Antibody variants against a Cloeon dipterum OB domain protein

The binder, an antibody Fv, covered an acidic and aromatic strand and a neighbouring proline-containing loop on the Replication protein A OB domain-containing protein of Cloeon dipterum. All structures here were modelled, and every outcome was a prediction rather than a measurement.

Target: MDILCVRTLGENLKSLVGRNVVLMGFVQSVHSSNSSINLRTTDQIIVNVTFPDSLPDAPTGYIQVWGSVENQCTVNAEDYWQFTSEQPFDEKSYNGAVQAMTSLKDYIHSPQS

Starting binder: VH: QVQLVQSGAEVKKPGSSVKVSCKASGGTIRFRPLSWVRQAPGQGLEWMGWIYALYGTTNYAQKFQGRVIITADESSNTAYMELNSLKSEDTAVYYCAKAPWSGRDAYGRIRQLFLDIWGQGTMVTVSS VL: DIVLTQTPLSLPVSLGDQASISCRSSQSLVDSNGQNALHWYLQKPGQSPKLLIYKVSNRASGVPDRFSGSGSGTDFTLKISRVEAEDLGVYFCSQVSNSGRTTFGAGTKLELK

The predicted pose of the binder on its target:
């Protein structure tokens, strides 16, 4: 079982360069030829998400992106999951859950004496 | 612009197996679902299955379940289709073909599985 | 399994004619987004199939505008407004089910009278 992906918020991307992450956000804009987007993360950071190909249909609304962090504002996508817009997305609750999970992982992986 | 180049023609005896390769260039197969489709002489197209190498998942047509094995080697950027227990009716041209990278919908399904780039085909002849 | 029925199986034409090919599905092809996963491929003699139209009416890259697709639900049509010699070959409709499985119609051979 491989656990290489880190679920994170946009504010943490600088510390995760070279890592695979899971990132949630709203598609703010789509660049020409549908080969990248600007994603507004749930914590309001604008991240450029690049795609392996030009998409036949551009994504819309909230998406979850799996990808590698190139730098603090760029993620190279390997996959994404587009959610329906039938229900409002609760960014505050999502951010709280991610922050709690991050704090728990830091405790487990950095045991203090 | 992904390109798909397949291995050469094969002649096989009934009861044996065949393994056809499909090498991609111009893009990785890791993120792009790759299907195998066959065409018997003078006949239509028959989808056999796909592999999504990113997750190591496969989906086989019911007719071929248990006889076909589709695999991928990301290091060589090559997919393989192995068909076991060959019969004369398996004589066909075997194509690999890729779907575009498209993400998943709200139900977790791959959004697009139409086949935008095809390999040149591999003739497999099964005769006694 | 979803069955696609193409008519006619053979379509003799003169160059410059309009051609029309029908594809009928045994089940509705409307997905959760209201879109139909119905595609068209052209296989010229001695060649691999090539994508012609995806999702009913979208022309693939490099496909001339004399090709058009229409339909919804169970009934779909491919039209060629003025047949040229390069258009001769076998046309296949195809669908992708919600479980990600593909089926093809039997094909329609477009050939000169």
């Amino acid at each position: 079982m491989d656990i290489l992906c880190v679920r994170t918020l946009g504010e943490n991307l600088k510390s995760l360069v070279g890592r695979n992450v899971v990132l949630m956000g709203f598609v703010q804009s789509v660049h020409s030829s549908n080969s990248s987007i600007n994603l507004r993360t749930t914590d309001q950071i604008i991240v450029n998400v690049t795609f392996p190909d030009s998409l036949p249909d551009a994504p819309t609304g909230y998406i979850q992106v799996w990808g590698s962090v190139e730098n603090q504002c760029t993620v190279n996508a390997e996959d994404y999951w587009q959610f329906t817009s039938e229900q409002p997305f609760d960014e505050k609750s999502y951010n709280g859950a991610v922050q709690a999970m991050t704090s728990l992982k830091d405790y487990i992986h950095s045991p203090q004496s | 612009q992904v390109q798909l180049v397949q291995s050469g023609a094969e002649v096989k005896k009934p009861g044996s197996s065949v393994k056809v390769s499909c090498k991609a260039s111009g893009g990785t197969i890791r993120f792009r679902p790759l299907s195998w489709v066959r065409q018997a002489p003078g006949q239509g197209l028959e989808w056999m299955g796909w592999i999504y190498a990113l997750y190591g998942t496969t989906n086989y047509a019911q007719k071929f379940q248990g006889r076909v094995i589709i695999t991928a080697d990301e290091s060589s950027n090559t997919a393989y289709m192995e068909l076991n227990s060959l019969k004369s009716e398996d004589t066909a041209v075997y194509y690999c073909a890729k779907a575009p990278w498209s993400g998943r919908d709200a139900y977790g399904r791959i959004r697009q599985l139409f086949l935008d780039i095809w390999g040149q085909g591999t003739m497999v002849t099964v005769s006694s | 399994d979803i069955v696609l029925t193409q008519t006619p199986l053979s379509l003799p034409v003169s160059l410059g004619d309009q051609a029309s090919i029908s594809c009928r599905s045994s089940q509705s092809l409307v997905d959760s987004n209201g879109q139909n996963a119905l595609h068209w491929y052209l296989q010229k003699p001695g060649q691999s199939p090539k994508l012609l139209i995806y999702k009913v009416s979208n022309r693939a890259s490099g496909v001339p505008d004399r090709f058009s697709g229409s339909g919804s639900g169970t009934d779909f049509t491919l039209k060629i407004s003025r047949v040229e010699a390069e258009d001769l070959g076998v046309y296949f409709c195809s669908q992708v089910s919600n479980s990600g499985r593909t089926t093809f119609g039997a094909g329609t051979k477009l050939e000169l009278k």

Numbering runs sequentially along each chain. Binder residues are marked heavy or light, and all others belong to the target. Each variant was compared with the reference, the best design up to that point.

Relative to the starting reference, leucine in place of heavy Gly103 made a far poorer predicted binder. This CDR-H3 glycine had only grazed Asp79 and Tyr80, and the variant could not be placed reliably. The loop may have needed glycine's small size or backbone freedom.

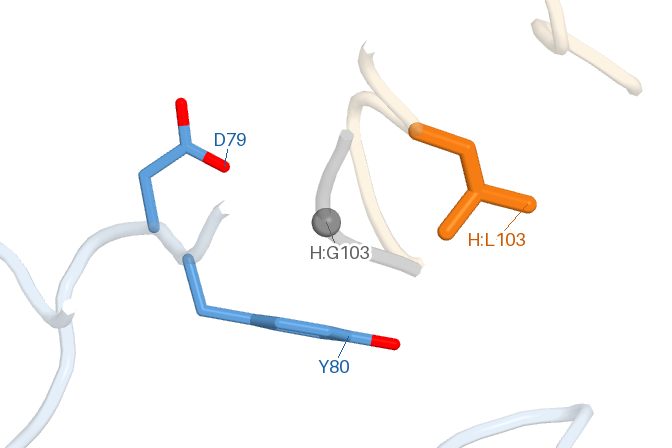
Leucine in place of heavy Gly103 near Asp79 and Tyr80, with the old side chain gray, the new one orange and target residues blue. Only one of the repeated predictions is pictured each time, with dashes for its possible hydrogen bonds; a bond that most other predictions lack is treated as absent in the text.

With tryptophan in place of heavy Phe31 and isoleucine in place of heavy Leu54, predicted binding stayed about level. The larger CDR-H1 ring still rested on Pro52 and Glu78, while the CDR-H2 isoleucine left Asp79 and only brushed Glu78.

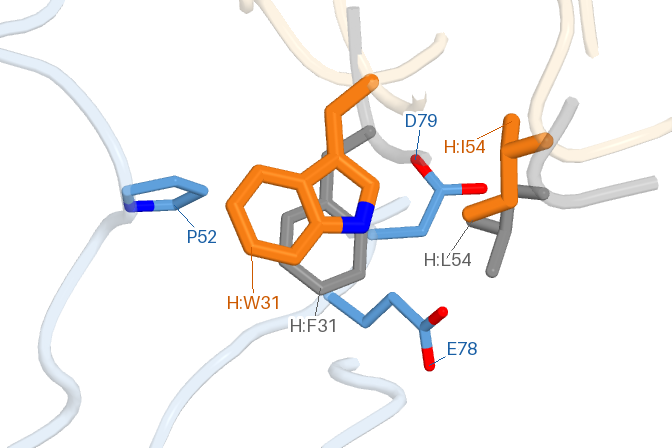
Tryptophan and isoleucine in place of heavy Phe31 and Leu54, with Pro52, Glu78 and Asp79.

Predicted binding after arginine in place of heavy Pro100 was sharply reduced. The CDR-H3 proline had lain against Pro56, and no dependable complex emerged without it. A long, charged side chain probably suited neither that nonpolar contact nor the loop's shape.

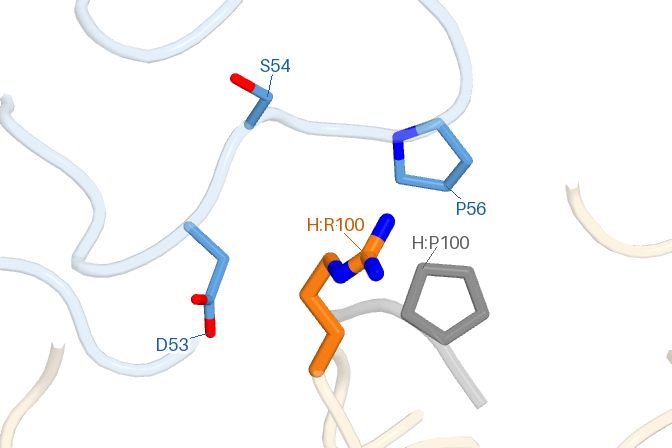
Arginine in place of heavy Pro100, with Asp53, Ser54 and Pro56.

Isoleucine in place of heavy Arg32 left modelled binding essentially as it was. A salt bridge to Asp53 and a hydrogen bond to the Pro52 backbone disappeared, while heavy Tyr55 gained contact with Met1. The arginine's bonds apparently contributed little on balance.

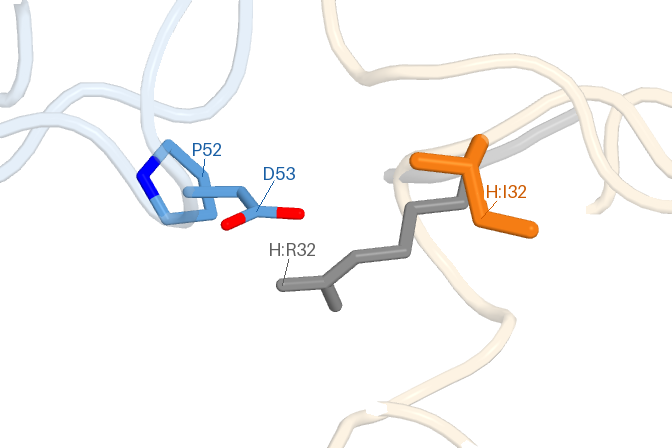
Isoleucine in place of heavy Arg32, with Pro52 and Asp53.

With serine in place of heavy Tyr107 and aspartate in place of heavy Gln112, the interface was predicted to be more stable, and this variant became the reference. Both residues at heavy 107 merely skimmed Trp81. Heavy 112 traded a hydrogen bond to Asp57 for packing on Pro56, bringing like charges together, and heavy Arg30 and Arg32 lost their salt bridges. These contacts did not explain the gain, and neither mutation was tested alone.

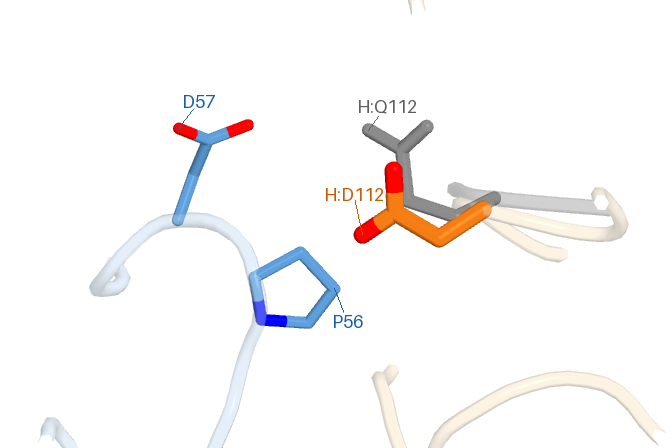
Aspartate in place of heavy Gln112, with Pro56 and Asp57.

Against the new reference, arginine in place of heavy Ser102 and methionine in place of heavy Asp105 made a much weaker predicted binder. The serine had sat lightly against Leu55, Asp79 and Tyr80, and the aspartate had made a backbone hydrogen bond with Trp81. The variant's position was uncertain, and either larger side chain could have disturbed CDR-H3.

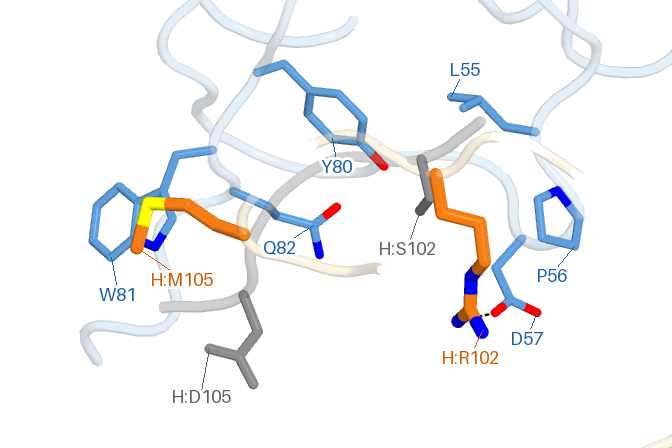
Arginine and methionine in place of heavy Ser102 and Asp105, with Leu55 to Asp57 and Tyr80 to Gln82.

With methionine in place of heavy Leu54 and alanine in place of heavy Arg104, predicted binding fell steeply. The leucine had touched Glu78. The arginine had formed a salt bridge with Asp79, lain on Trp81 and paired its backbone with Tyr80 and Gln82. No credible arrangement remained, plausibly because alanine offered neither charge nor reach, though methionine may have contributed.

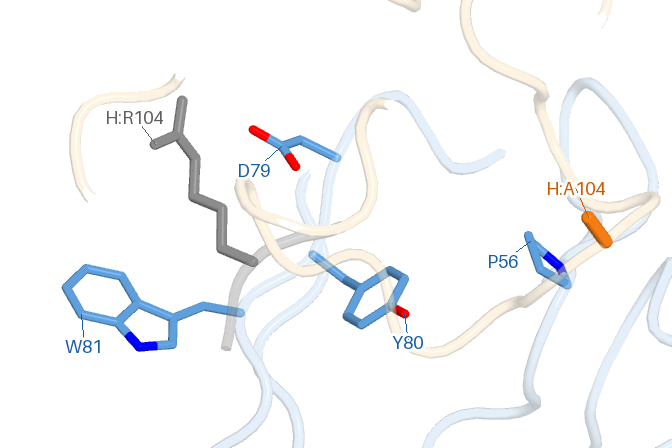
Alanine in place of heavy Arg104, overlaid on the earlier pose, with Pro56 and Asp79 to Trp81.

Computed binding after arginine in place of heavy Tyr55 and proline in place of heavy Gly103 was greatly reduced. The tyrosine had hydrogen-bonded to Asp79, and the variant found no settled position. Proline's rigidity may have distorted CDR-H3, consistent with a need for glycine there, but the mutations were not separated.

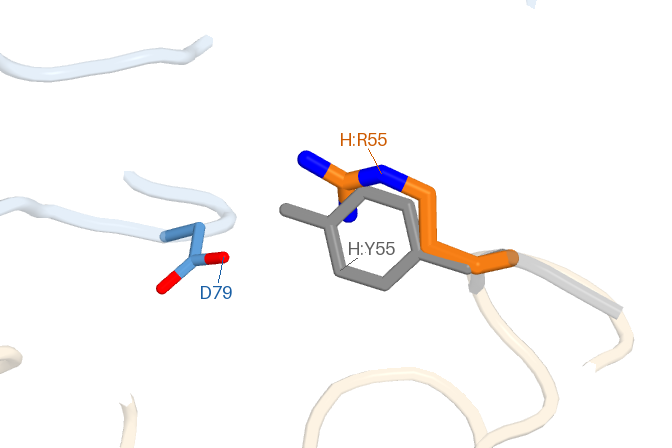
Arginine in place of heavy Tyr55, overlaid on the earlier pose, with Asp79.

Lysine in place of heavy Arg30, with leucine in place of heavy Arg104, severely weakened predicted binding. The complex could not be modelled with confidence. Heavy Arg30 had no steady contact in this reference, so suspicion fell on the leucine, which could not pair with Asp79.

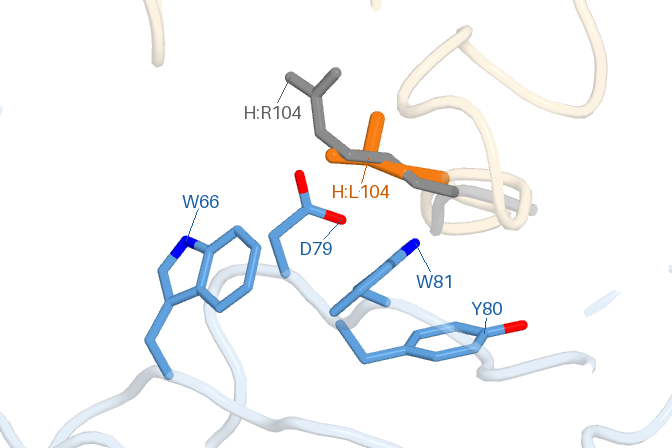
Leucine in place of heavy Arg104, with Trp66 and Asp79 to Trp81.

The modelled interface with phenylalanine in place of heavy Trp101 was more stable, and this variant became the reference. The smaller ring kept its contacts with Phe51, Pro52, Leu55, Glu78, Asp79 and Tyr80, giving up Ala77 and a hydrogen bond to the Glu78 backbone. Heavy Ser102 gained packing on Pro56 and a backbone hydrogen bond to Tyr80, suggesting that the loop seated better.

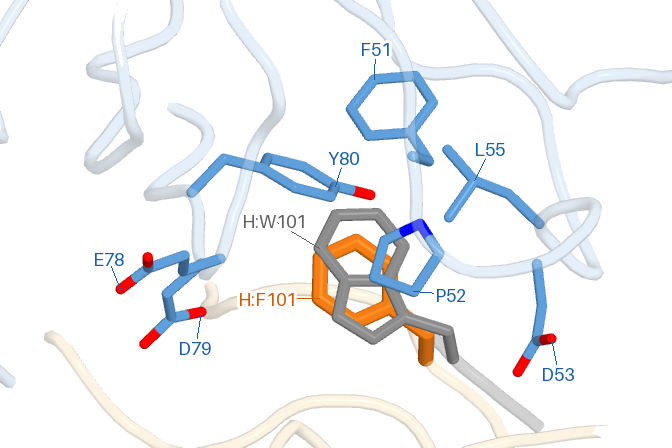
Phenylalanine in place of heavy Trp101, among Phe51 to Asp53, Leu55 and Glu78 to Tyr80.

Relative to that reference, proline in place of heavy Leu54 made a poorer predicted binder. Packing on Met1 and Glu78 vanished, as did the contact of light Tyr54 with Pro56, although heavy Arg30 regained its salt bridge to Glu78. Proline probably lacked the reach or bent CDR-H2.

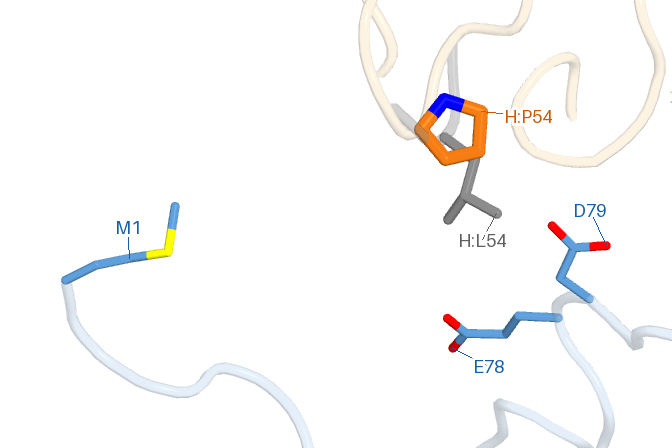
Proline in place of heavy Leu54, with Met1, Glu78 and Asp79.

With isoleucine in place of heavy Gly103 and phenylalanine in place of heavy Gly108, expected binding dropped a long way. The glycines had made only glancing contacts, the first with Asp79 and Tyr80 and the second with Trp81. No trustworthy pose resulted, again suggesting little tolerance at heavy 103, though the phenylalanine's share was unknown.

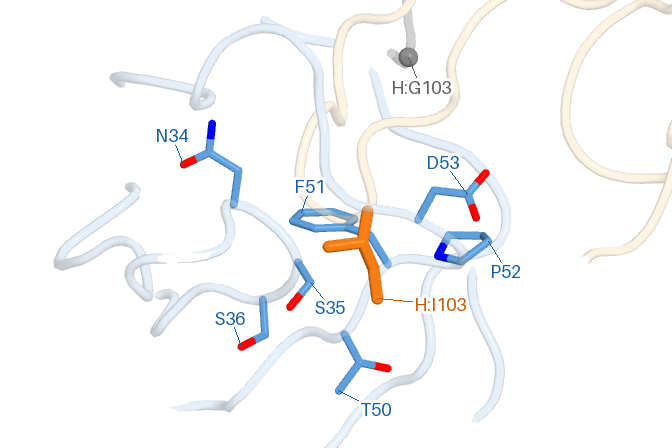
Isoleucine in place of heavy Gly103, overlaid on the earlier pose, with Asn34 to Ser36 and Thr50 to Asp53.

Predicted binding after tyrosine in place of both heavy Phe31 and heavy Arg32 was improved, and the pair was carried into the reference. Heavy Tyr31 kept its packing on Pro52 and Glu78 and added a hydrogen bond to Glu78. Heavy Tyr32 packed against and hydrogen-bonded to Asp53, which the arginine had by then scarcely reached. Heavy Leu54 also gained Trp66 and Asp79. Rings tipped with hydroxyls appeared to suit these carboxylates, though neither tyrosine could be credited alone.

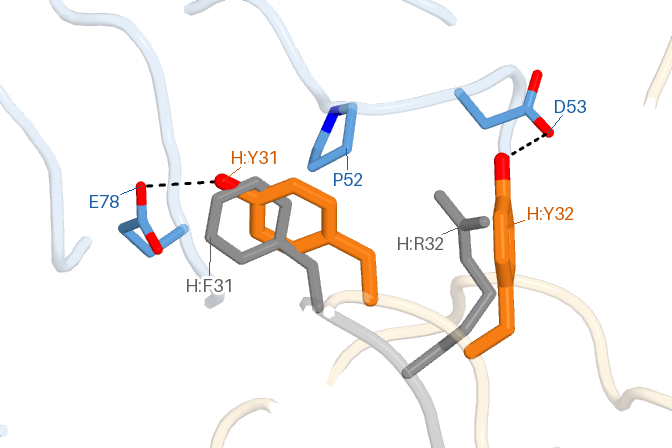
Tyrosines in place of heavy Phe31 and Arg32, with Pro52, Asp53 and Glu78.

Tryptophan in place of heavy Phe101, with arginine in place of heavy Ser102, greatly weakened modelled binding. Tryptophan recovered its hydrogen bond to the Glu78 backbone, and arginine added a salt bridge to Asp57, so the contacts did not account for the loss. Tryptophan had already fared worse than phenylalanine, and extra bulk at heavy 102 may have compounded that.

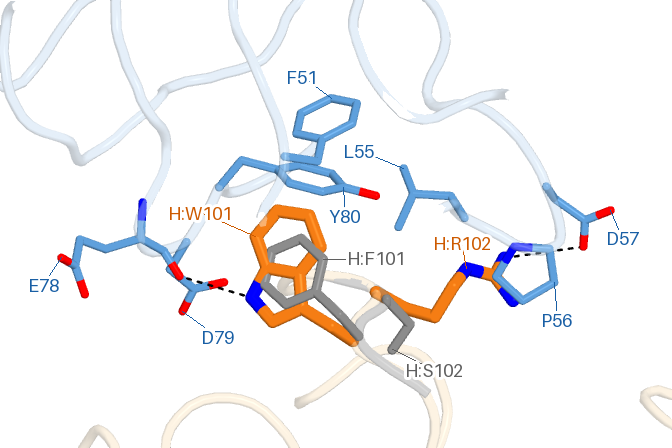
Tryptophan and arginine in place of heavy Phe101 and Ser102, with Phe51, Leu55 to Asp57 and Glu78 to Tyr80.

The predicted interface with tyrosine in place of heavy Arg104 was far less stable. The arginine had held Asp79 and Trp81, and the variant had no convincing placement. This single mutation implicated the arginine directly, and like alanine and leucine, tyrosine could not supply the salt bridge.

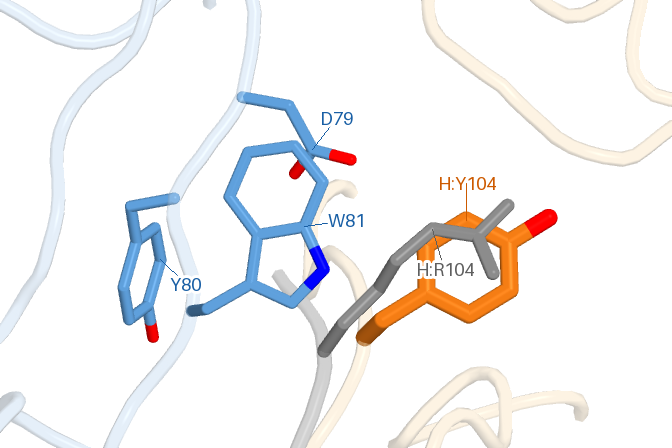
Tyrosine in place of heavy Arg104, overlaid on the earlier pose, with Asp79 to Trp81.

Compared with the reference, serine in place of heavy Arg30 and valine in place of heavy Ser102 made a much poorer predicted binder. Valine kept the contacts with Pro56 and Tyr80, and light Tyr54 returned to Pro56. However, the salt bridge from heavy 30 to Glu78 was lost, along with the hydrogen bond from heavy Tyr31 and the packing of heavy Leu54 on Trp66 and Asp79. Either mutation could have shifted the binder.

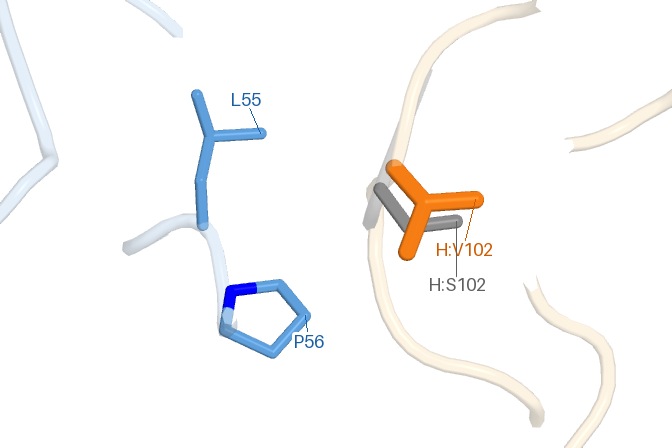
Valine in place of heavy Ser102, with Leu55 and Pro56.

With phenylalanine in place of heavy Tyr55 and aspartate in place of heavy Gly108, predicted binding went down heavily. The tyrosine had packed on Met1 and Trp66 and hydrogen-bonded to Asp79, while the glycine lay beside Trp81. The variant's pose was unresolved, and either the missing hydroxyl or the added charge could have been responsible.

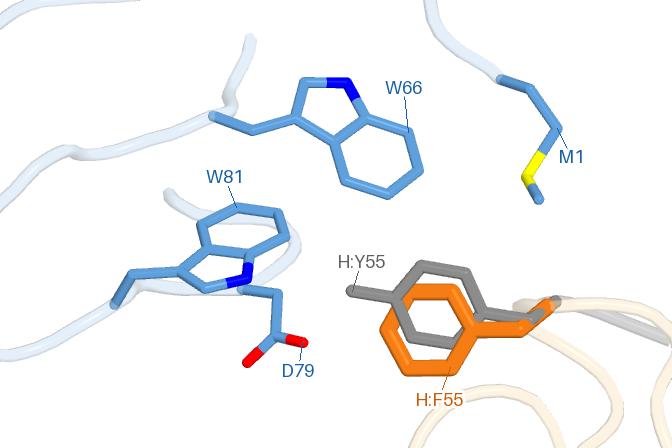
Phenylalanine in place of heavy Tyr55, overlaid on the earlier pose, with Met1, Trp66, Asp79 and Trp81.

The best design overall carried heavy Tyr31, Tyr32, Phe101, Ser107 and Asp112. It was predicted to bind far better than the start, through a confidently modelled interface.

Final binder: VH: QVQLVQSGAEVKKPGSSVKVSCKASGGTIRYYPLSWVRQAPGQGLEWMGWIYALYGTTNYAQKFQGRVIITADESSNTAYMELNSLKSEDTAVYYCAKAPFSGRDASGRIRDLFLDIWGQGTMVTVSS VL: DIVLTQTPLSLPVSLGDQASISCRSSQSLVDSNGQNALHWYLQKPGQSPKLLIYKVSNRASGVPDRFSGSGSGTDFTLKISRVEAEDLGVYFCSQVSNSGRTTFGAGTKLELK

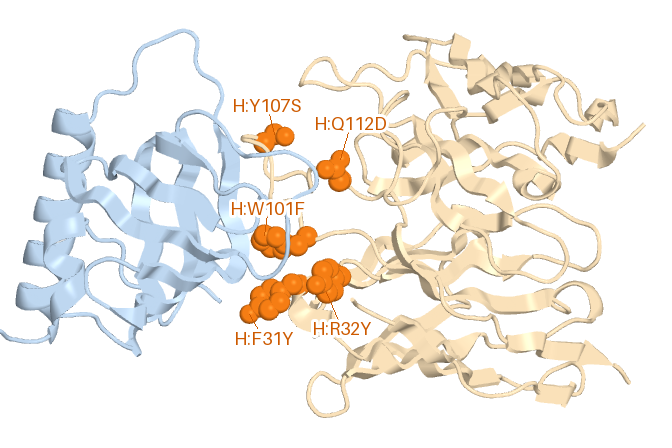
The final complex, with the target pale blue, the binder pale orange and side chains differing from the start as orange spheres.

The predictions favored a binder that laid CDR-H3 along the target's Glu78 to Phe83 strand. They favored arginine at heavy 104 for Asp79 and Trp81, phenylalanine over tryptophan at heavy 101 between strand and loop, and proline at heavy 100 against Pro56. Around that core, they favored tyrosines at heavy 31 and 32, as a pair, for Glu78 and Asp53. The best design also kept heavy Leu54 and Tyr55 against Trp66 and Asp79, and salt bridges from heavy Arg30 to Glu78 and light Lys55 to Asp57. Heavy Ser107 and Asp112 helped together for unclear reasons.

The predictions argued against replacing heavy Gly103 or Arg104, or putting proline at heavy 54. Larger residues at heavy 102 and 108, and changes at heavy 55, also fared badly, though only alongside other mutations. Despite the acidic surface, no variant that introduced an arginine was predicted to bind better.